The target is a DUF4176 domain-containing protein from Bacilli.

Target sequence: MLLPVGSVVYLIDGNQKLVIVNRGAIVEQEGQEVYFDYLGGIFPEGLNLEQVYYFNQEDIDEVVFEGYHDEEEERVSRLIEKWKNTEGKNLPKGKTSVE

Starting antibody Fv, numbered sequentially along each chain: VH: EVQLVESGGGLVQPKGSLKLSCATSGFKFSVHSMHWVRQAPGKDLEWVARIVVVLGLTATYYAASVKDRITISRDDSQSMLYLEMNSLRSEDTAMYYCVREFLYGNVFIMDFWGQGTTLTVSS VL: EIQMTQTTSSLSASLGDRVTISCRASQDISNYLNWYQQQPDGAVKLLIYYAKHLHSGVPSRFSGSGSGTDYSLTITNLEQEDIATYFCQQGLKSPYTFGGGTKLEIK

Structure prediction before any mutation:
Amino acid sequence: MLLPVGSVVYLIDGNQKLVIVNRGAIVEQEGQEVYFDYLGGIFPEGLNLEQVYYFNQEDIDEVVFEGYHDEEEERVSRLIEKWKNTEGKNLPKGKTSVE
Amino acid sequence: EVQLVESGGGLVQPKGSLKLSCATSGFKFSVHSMHWVRQAPGKDLEWVARIVVVLGLTATYYAASVKDRITISRDDSQSMLYLEMNSLRSEDTAMYYCVREFLYGNVFIMDFWGQGTTLTVSS
Amino acid sequence: EIQMTQTTSSLSASLGDRVTISCRASQDISNYLNWYQQQPDGAVKLLIYYAKHLHSGVPSRFSGSGSGTDYSLTITNLEQEDIATYFCQQGLKSPYTFGGGTKLEIK
Repeated sequence: MLLPVGSVVYLIDGNQKLVIVNRGAIVEQEGQEVYFDYLGGIFPEGLNLEQVYYFNQEDIDEVVFEGYHDEEEERVSRLIEKWKNTEGKNLPKGKTSVE
Repeated sequence: EVQLVESGGGLVQPKGSLKLSCATSGFKFSVHSMHWVRQAPGKDLEWVARIVVVLGLTATYYAASVKDRITISRDDSQSMLYLEMNSLRSEDTAMYYCVREFLYGNVFIMDFWGQGTTLTVSS
Repeated sequence: EIQMTQTTSSLSASLGDRVTISCRASQDISNYLNWYQQQPDGAVKLLIYYAKHLHSGVPSRFSGSGSGTDYSLTITNLEQEDIATYFCQQGLKSPYTFGGGTKLEIK
């Protein structure tokens, strides 16, 4: 289950709080289209396009704060999950670490 | 095959203006951040400008030496990168490279370079 | 801004030799260090990124090492096509600065 936009997390081996600003990002990584669960910015500054963070659920070490959610947010989360199982099922997850 | 082809260089007078172009192919231009890098004759490479693309949002960043005289821009429908240069000075004489940005994890790297186009500012 | 220093401006070596080119940053750049090859005609290509990762298509005789402020590019078994200028570049923060380059010649 995806965390809501506005959630604050730490990544595994990270010491910087990140705030989730977008979900279900598709980007090109190493010549291939890949999927990331989240796009984050540095907490508390938020989004700075010069340096953003793409990561997946499995990269999260701690959820400091779960963002606002209601039926509208839950509907979007279900649409993203449906997309992952249909149009996006062959799209590999992106990597947040080198190697 | 990734290709970056710069054009629009030439001889200009001081305080003049010039617009450089970079035609790109072989990759999805609209989702790639891009750079301009220059090299004056016998000098070091100098980063000039970056146009960032993050999920359709864009932002531009400039070296202090060129801020307010230079504008980086893009046309995604034509897969073109531009560098508009105003109030040209002799120190702007250089080979100008169009450079693609590559995402490696959360690190952005300048991975493909065009062959360059030469700008000469005569006195 | 972060200054990048390559103290050796030129090297001369024989075919088959091993050479090491050094690069020093004015502050810790946390492996945000890339190596580029510039051919005599001006063409530039990426060799090594993030201090030690070999870019696709680059021969394995190129390798990168180092951390913090001190980084190196090593070329083993030198070949004729290795005649070029090699420069480092930091990608940690703008302006993304380059070293002065090391020109490699083969005797």

Every structure and every shift in binding described here is a computational estimate, not a measurement.

## Round 1

Q: Is VH Lys28Arg/Leu55Lys/Leu103Met an upgrade over the starting design?

A: No, it is a predicted downgrade. VH Arg28 preserves the salt bridge to target Glu33, and VH Met103 stays against target Tyr54 while adding a backbone hydrogen bond to Gln29. VH Lys55 gains hydrogen bonds to target Asn22 and the Gly24 backbone but gives up leucine's contact with Leu39. Losing that hydrophobic contact may be the cost, though the changes are not tested separately.

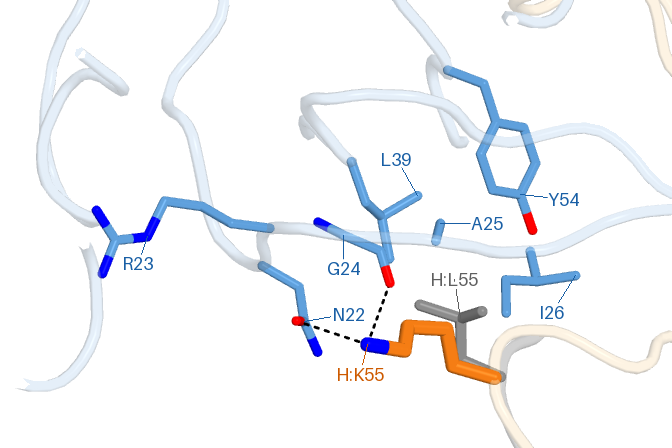
VH Leu55Lys near target Asn22, Ala25 and Leu39, with the old side chain gray, the new one orange and target residues blue. Only one of the repeated predictions is pictured each time, with dashes for its possible hydrogen bonds; only those that persist from model to model count as bonds in the text.

## Round 2

Q: Does the VL Tyr50Asp variant bind more or less avidly than the starting design?

A: Less avidly, by prediction. The tyrosine in CDR-L2 rests on target Val98, whereas aspartate finds no lasting partner, and VL His53 also loses that valine. A short, charged side chain is probably poor cover for this nonpolar spot.

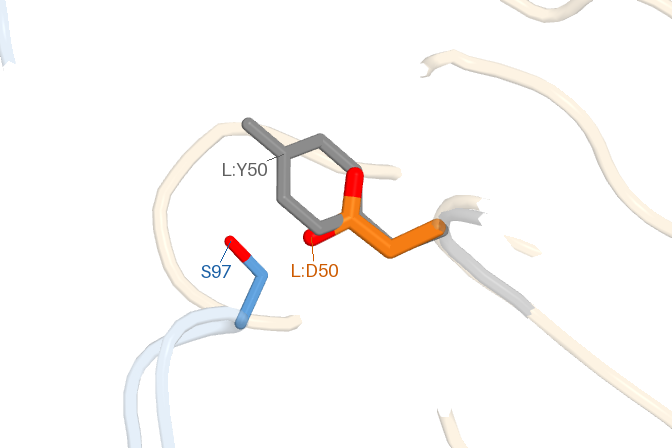
VL Tyr50Asp near target Ser97, with the old binder laid onto the new pose.

## Round 3

Q: How does VH Phe108His/Ile109Ala with VL His55Lys affect the bound state?

A: It is predicted to be destabilised. In CDR-H3, VH Phe108 only grazes target Val52, while histidine hydrogen-bonds to the target's Glu50 backbone. Neither other position holds the target, before or after. VL Tyr50 and His53 lose their respective contacts with target Val98 and Glu99, so the harm may be indirect.

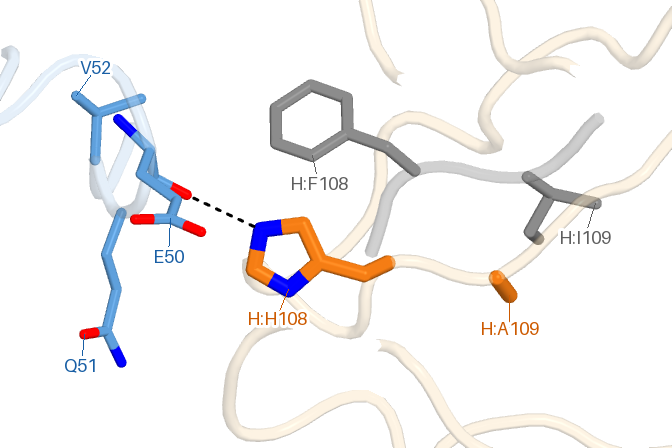
VH Phe108His/Ile109Ala near target Glu50, Gln51 and Val52.

## Round 4

Q: Gain, loss or no change from VH Tyr104Asn?

A: A predicted gain, making this the best design so far. The CDR-H3 tyrosine lies against target Glu30 and Val98. Asparagine keeps the Glu30 contact and adds a hydrogen bond to it, while VH Val107 and VL Tyr49 take over at target Val98. Pairing an amide with the carboxylate, while the valine stays covered, plausibly explains the benefit.

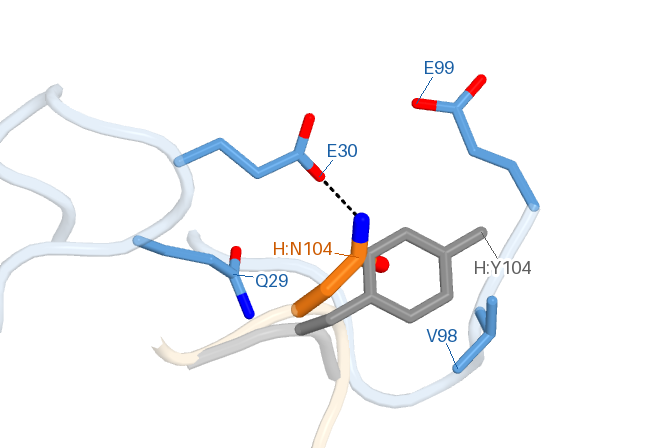
VH Tyr104Asn near target Glu30, Val98 and Glu99.

## Round 5

Q: Does VH Phe102Met favour or disfavour binding?

A: It favours binding in the model and is carried forward. In the best design so far, this CDR-H3 phenylalanine has no stable hold on the target. Methionine settles against target Glu30, and VH Asn104 gains a hydrogen bond to the target's Glu99 backbone. A flexible chain may fit here more easily than a rigid ring.

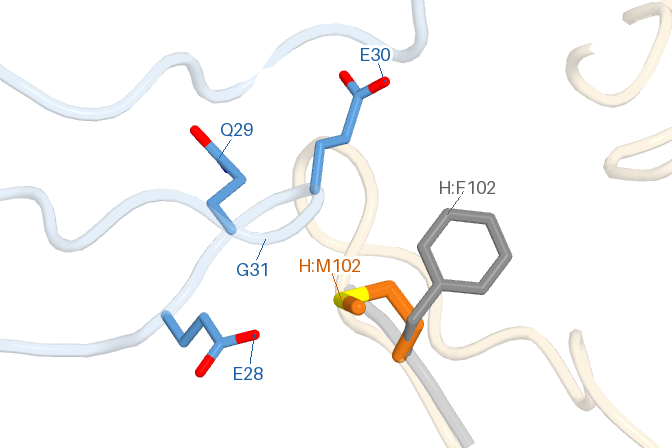
VH Phe102Met beside target Glu28 to Gly31.

## Round 6

Q: Is VH Asn104Tyr/Phe108His/Ile109Val an upgrade over the best design so far?

A: Yes, it is a predicted upgrade, and all three changes are kept alongside VH Met102. The restored VH Tyr104 leans on target Glu30 without asparagine's hydrogen bonds. VH His108 brushes target Val52, where phenylalanine had no steady contact, and VH position 109 remains off the target.

Nearby, VH Asn106 gains a hydrogen bond to the target's Thr96 backbone. The direct contacts hardly explain the improvement; CDR-H3 may adopt a better shape, but no single change can be credited.

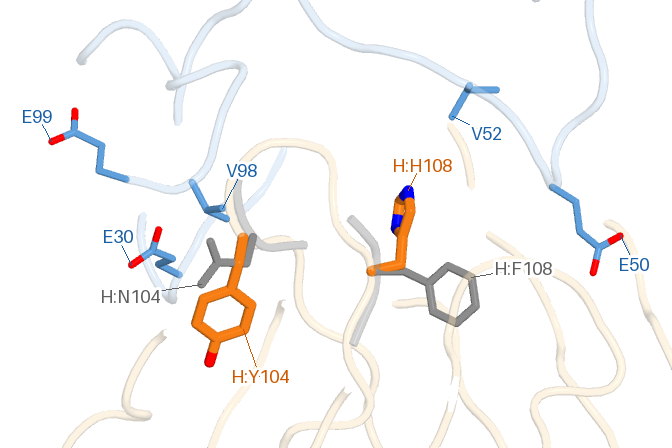
VH Asn104Tyr/Phe108His near target Glu30, Val52 and Val98.

## Round 7

Q: Would you expect the VH His108Met variant to bind more or less avidly?

A: Less avidly, according to the prediction. Methionine trades a faint contact with target Val52 for an equally faint one with Tyr54. Meanwhile VH Leu103 no longer rests on target Tyr54, nor VH Asn106 on target Tyr53 and Tyr54. Methionine may disturb how its neighbours sit on these aromatic residues.

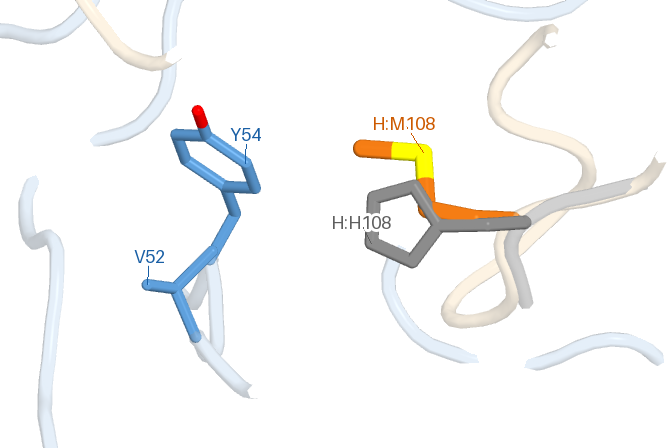
VH His108Met near target Val52 and Tyr54.

## Round 8

Q: What does VH Val31Leu/His32Tyr/Leu103Glu do to the bound state?

A: It strongly destabilises the modelled complex. In CDR-H1, VH Leu31 makes fuller contact with target Glu28, but VH Tyr32 lacks histidine's hydrogen bond to that residue. VH Glu103 hydrogen-bonds to target Gln29 while forfeiting leucine's packing against Gln29 and Tyr54. Adding negative charge near target Glu28 and Glu30 may also hurt, although the blame cannot be apportioned.

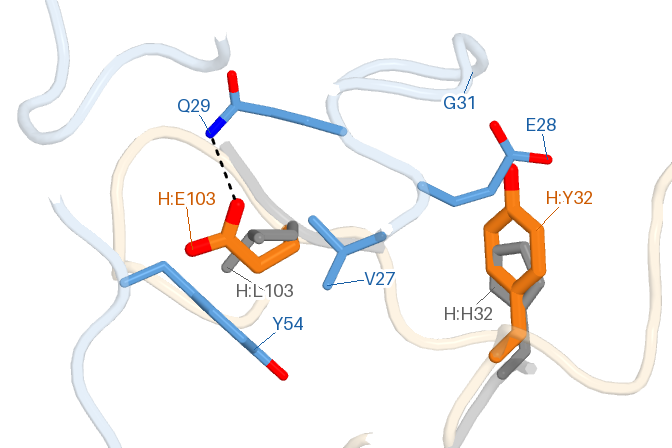
VH His32Tyr/Leu103Glu near target Glu28, Gln29 and Tyr54.

## Round 9

Q: Does VH Leu55Arg bring a gain, a loss or no change?

A: A computed loss. This CDR-H2 leucine nestles against target Asn22, Ala25 and Leu39. Arginine keeps the Asn22 contact and hydrogen-bonds to the target's Gly24 backbone, but leaves both nonpolar residues. As with lysine earlier, a polar bond seems a poor exchange for hydrophobic fit.

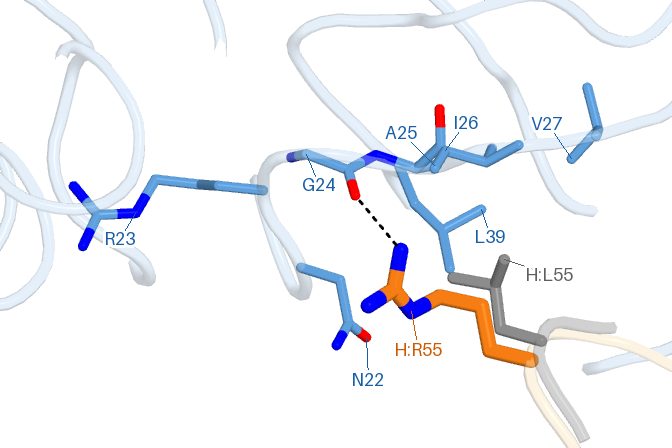
VH Leu55Arg near target Asn22, Gly24, Ala25 and Leu39.

## Round 10

Q: Is binding favoured or disfavoured by VL Tyr50Gly?

A: It is predicted to be disfavoured. Removing the side chain removes its contact with target Val98. Since glycine and aspartate both fall short, the missing ring is a likelier common cause than charge.

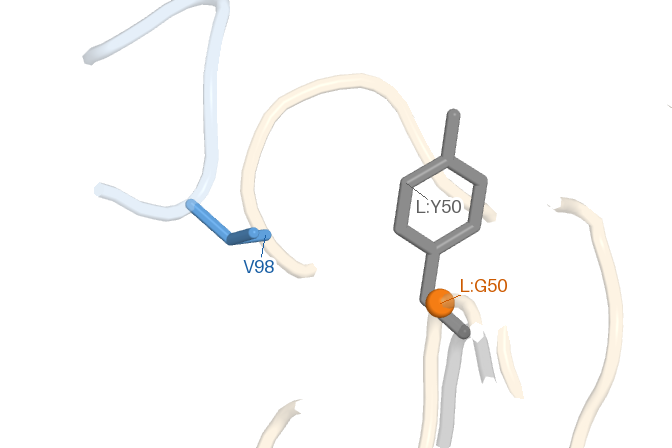
VL Tyr50Gly beside target Val98.

## Round 11

Q: Does VH Met102His upgrade the best design so far?

A: No, it is a computed downgrade. Methionine lies along target Glu28, Glu30 and Gly31. Histidine still touches the glutamates and adds hydrogen bonds to the backbone of target Glu30 and Gly31. However, VH His32 loses its hydrogen bond to target Glu28, and VH Leu55 and Asn106 lose packing against target Leu39 and Tyr53, respectively. The local bonds may come at the expense of the wider fit.

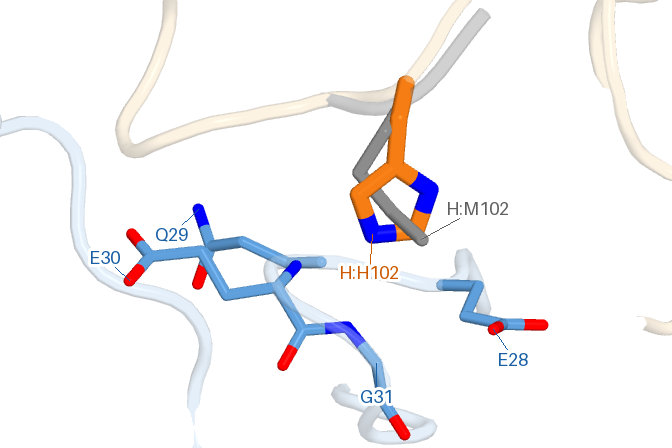
VH Met102His beside target Glu28, Glu30 and Gly31.

## Round 12

Q: Is the target bound more or less avidly with VH Val54Pro?

A: Far less avidly, the model predicts. Both residues touch target Leu49 and Val52, so their own contacts do not explain the drop. Proline restricts the backbone and removes an amide hydrogen, which could distort CDR-H2. Consistent with that, neighbouring VH Leu55 slips off target Ala25.

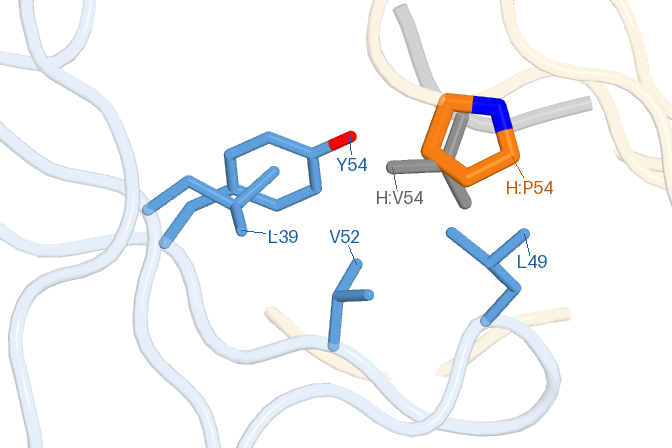
VH Val54Pro near target Leu39, Leu49 and Val52.

## Round 13

Q: How would you characterise the effect of VH Leu103Trp/Tyr104Arg with VL Tyr49Arg on the bound state?

A: It is predicted to be greatly destabilised. Locally, much looks attractive: VH Trp103 reaches target Phe36, and VH Arg104 forms a salt bridge with target Glu30. In the framework, VL Arg49 swaps packing on target Val98 for hydrogen bonds to the Val98 and Glu99 backbone.

Yet the main-chain hydrogen bond between VH position 103 and target Glu30 disappears, and VH Leu55 leaves target Asn22 and Leu39. Together, the large replacements may push the interface out of register.

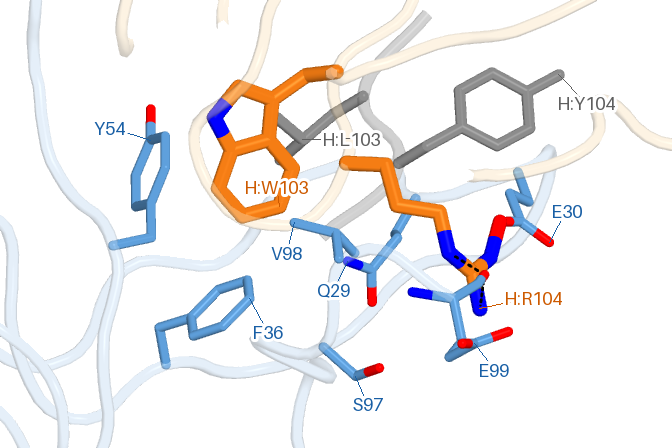
VH Leu103Trp/Tyr104Arg near target Glu30, Phe36, Tyr54 and Glu99.

## Round 14

Q: Gain, loss or no change from VH Val107Thr?

A: A predicted loss. The CDR-H3 valine only skims target Val98, and threonine makes no persistent contact. Next door, VH Asn106 loses its packing against target Tyr54 and its side-chain hydrogen bond to the Thr96 backbone. Although similar in size, the more polar residue may unsettle the loop.

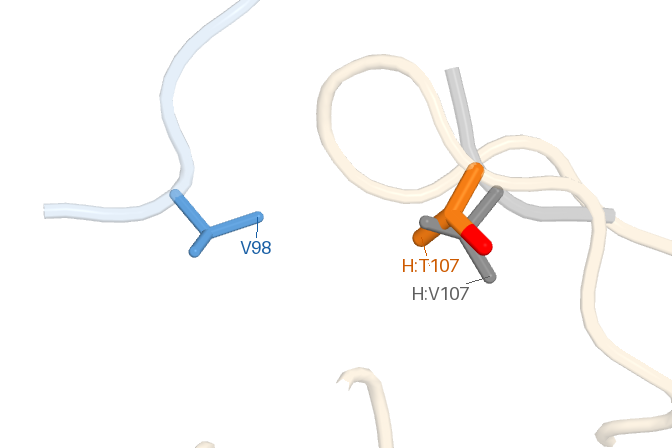
VH Val107Thr near target Val98.

## Round 15

Q: Does VH Tyr104Arg/Gly105Gln/Asn106Tyr favour or disfavour binding?

A: It heavily disfavours predicted binding. Beforehand, VH Tyr104 touches target Glu30, the VH Gly105 backbone hydrogen-bonds to target Gln29, and VH Asn106 bonds to the backbone of target Tyr54 and Thr96. The variant cannot be placed reliably, so its contacts are unknown. Crowding from enlarging two small residues is only a possible explanation.

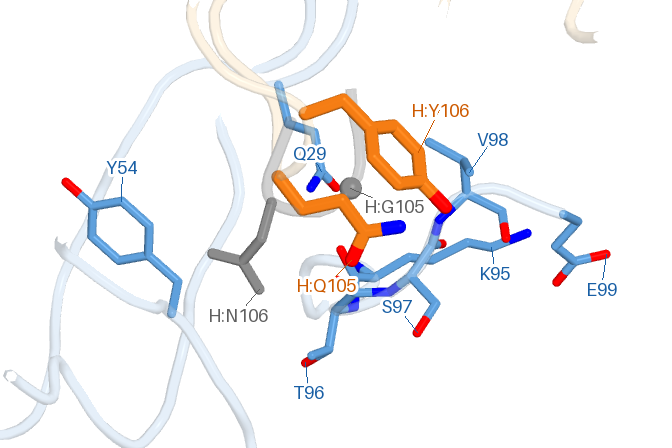
VH Gly105Gln/Asn106Tyr near target Gln29, Tyr54 and Thr96, with the variant laid onto the earlier design's pose.

## Round 16

Q: Is VH Asn106Leu an upgrade?

A: No, it is a predicted downgrade. Leucine still touches target Tyr53 and keeps the main-chain bond with Thr96. It cannot, however, reproduce asparagine's side-chain hydrogen bonds to the backbone of target Tyr54 and Thr96. As the two residues are similar in size, the amide itself appears to matter.

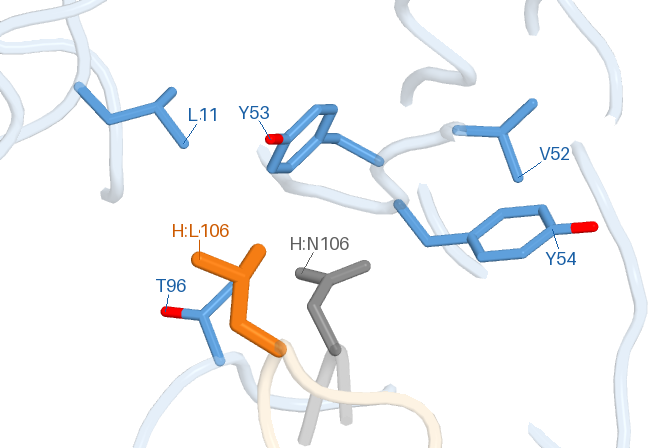
VH Asn106Leu near target Tyr53, Tyr54 and Thr96.

## Round 17

Q: Does VH Leu55Asp/Leu57Phe with VL Tyr50Ser bind more or less avidly than the best design so far?

A: Less avidly, by computation. VH Asp55 hydrogen-bonds to target Asn22 but abandons leucine's packing there and on Ala25 and Leu39. VH Phe57 touches target Leu49, as leucine does, while VL Ser50 loses target Val98. The lost nonpolar contacts echo earlier rounds and are the likeliest causes, though their effects cannot be separated.

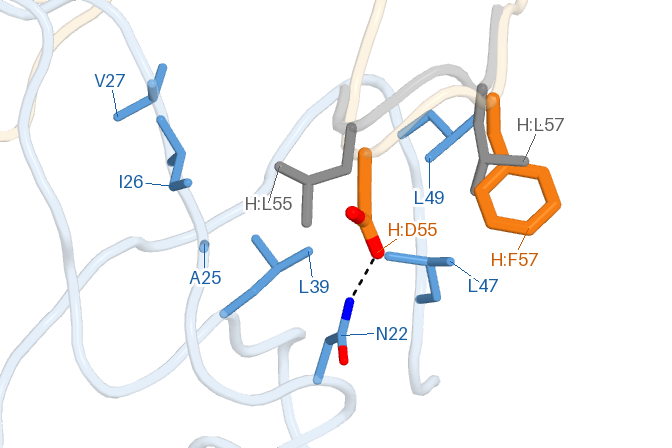
VH Leu55Asp/Leu57Phe near target Asn22, Leu39 and Leu49.

## What the predictions favour

The overall best is the design from round 6, which differs from the start by VH Phe102Met/Phe108His/Ile109Val. It is predicted to bind far better than the starting design, and its interface is modelled with confidence.

Final design: VH: EVQLVESGGGLVQPKGSLKLSCATSGFKFSVHSMHWVRQAPGKDLEWVARIVVVLGLTATYYAASVKDRITISRDDSQSMLYLEMNSLRSEDTAMYYCVREMLYGNVHVMDFWGQGTTLTVSS VL: EIQMTQTTSSLSASLGDRVTISCRASQDISNYLNWYQQQPDGAVKLLIYYAKHLHSGVPSRFSGSGSGTDYSLTITNLEQEDIATYFCQQGLKSPYTFGGGTKLEIK

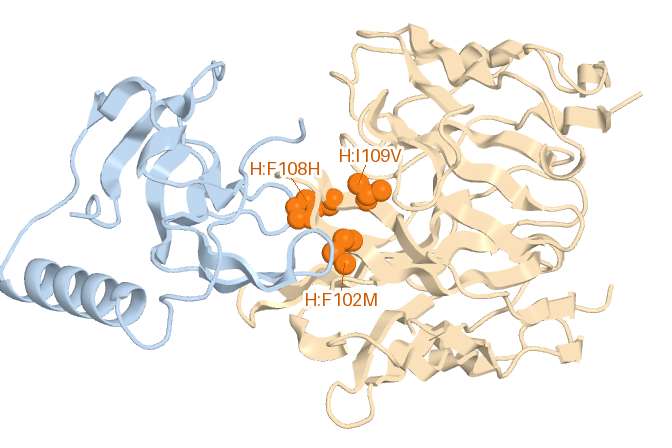
The whole final complex, with the target pale blue, the binder pale orange and the side chains changed by VH Phe102Met/Phe108His/Ile109Val as orange spheres.

The predictions favour hydrophobic cover for the target's nonpolar patches. That means leucine at VH 55 against target Ala25 and Leu39, valine at VH 54 against target Leu49 and Val52, and tyrosine at VL 50 over target Val98. Polar anchors accompany these, with VH His32 bonding to target Glu28, and VL Ser94 and Tyr96 to target Glu50, though none is tested alone.

In CDR-H3, they favour flexible VH Met102 along target Glu28 to Gly31, VH Leu103 on target Tyr54, and VH Gly105 followed by Asn106, whose amide grips the target backbone. VH Val107 and His108 are preferred despite scant contact, with Val109 retained beside them. At VH 104, facing target Glu30, asparagine wins as a single change, while tyrosine appears in the best combination.

The predictions argue against charged residues at VH 55, proline at VH 54, removing the ring at VL 50 or the amide at VH 106, and loading CDR-H3 with several large replacements at once. Against this target, a new hydrogen bond or salt bridge is not expected to pay off when it displaces existing packing.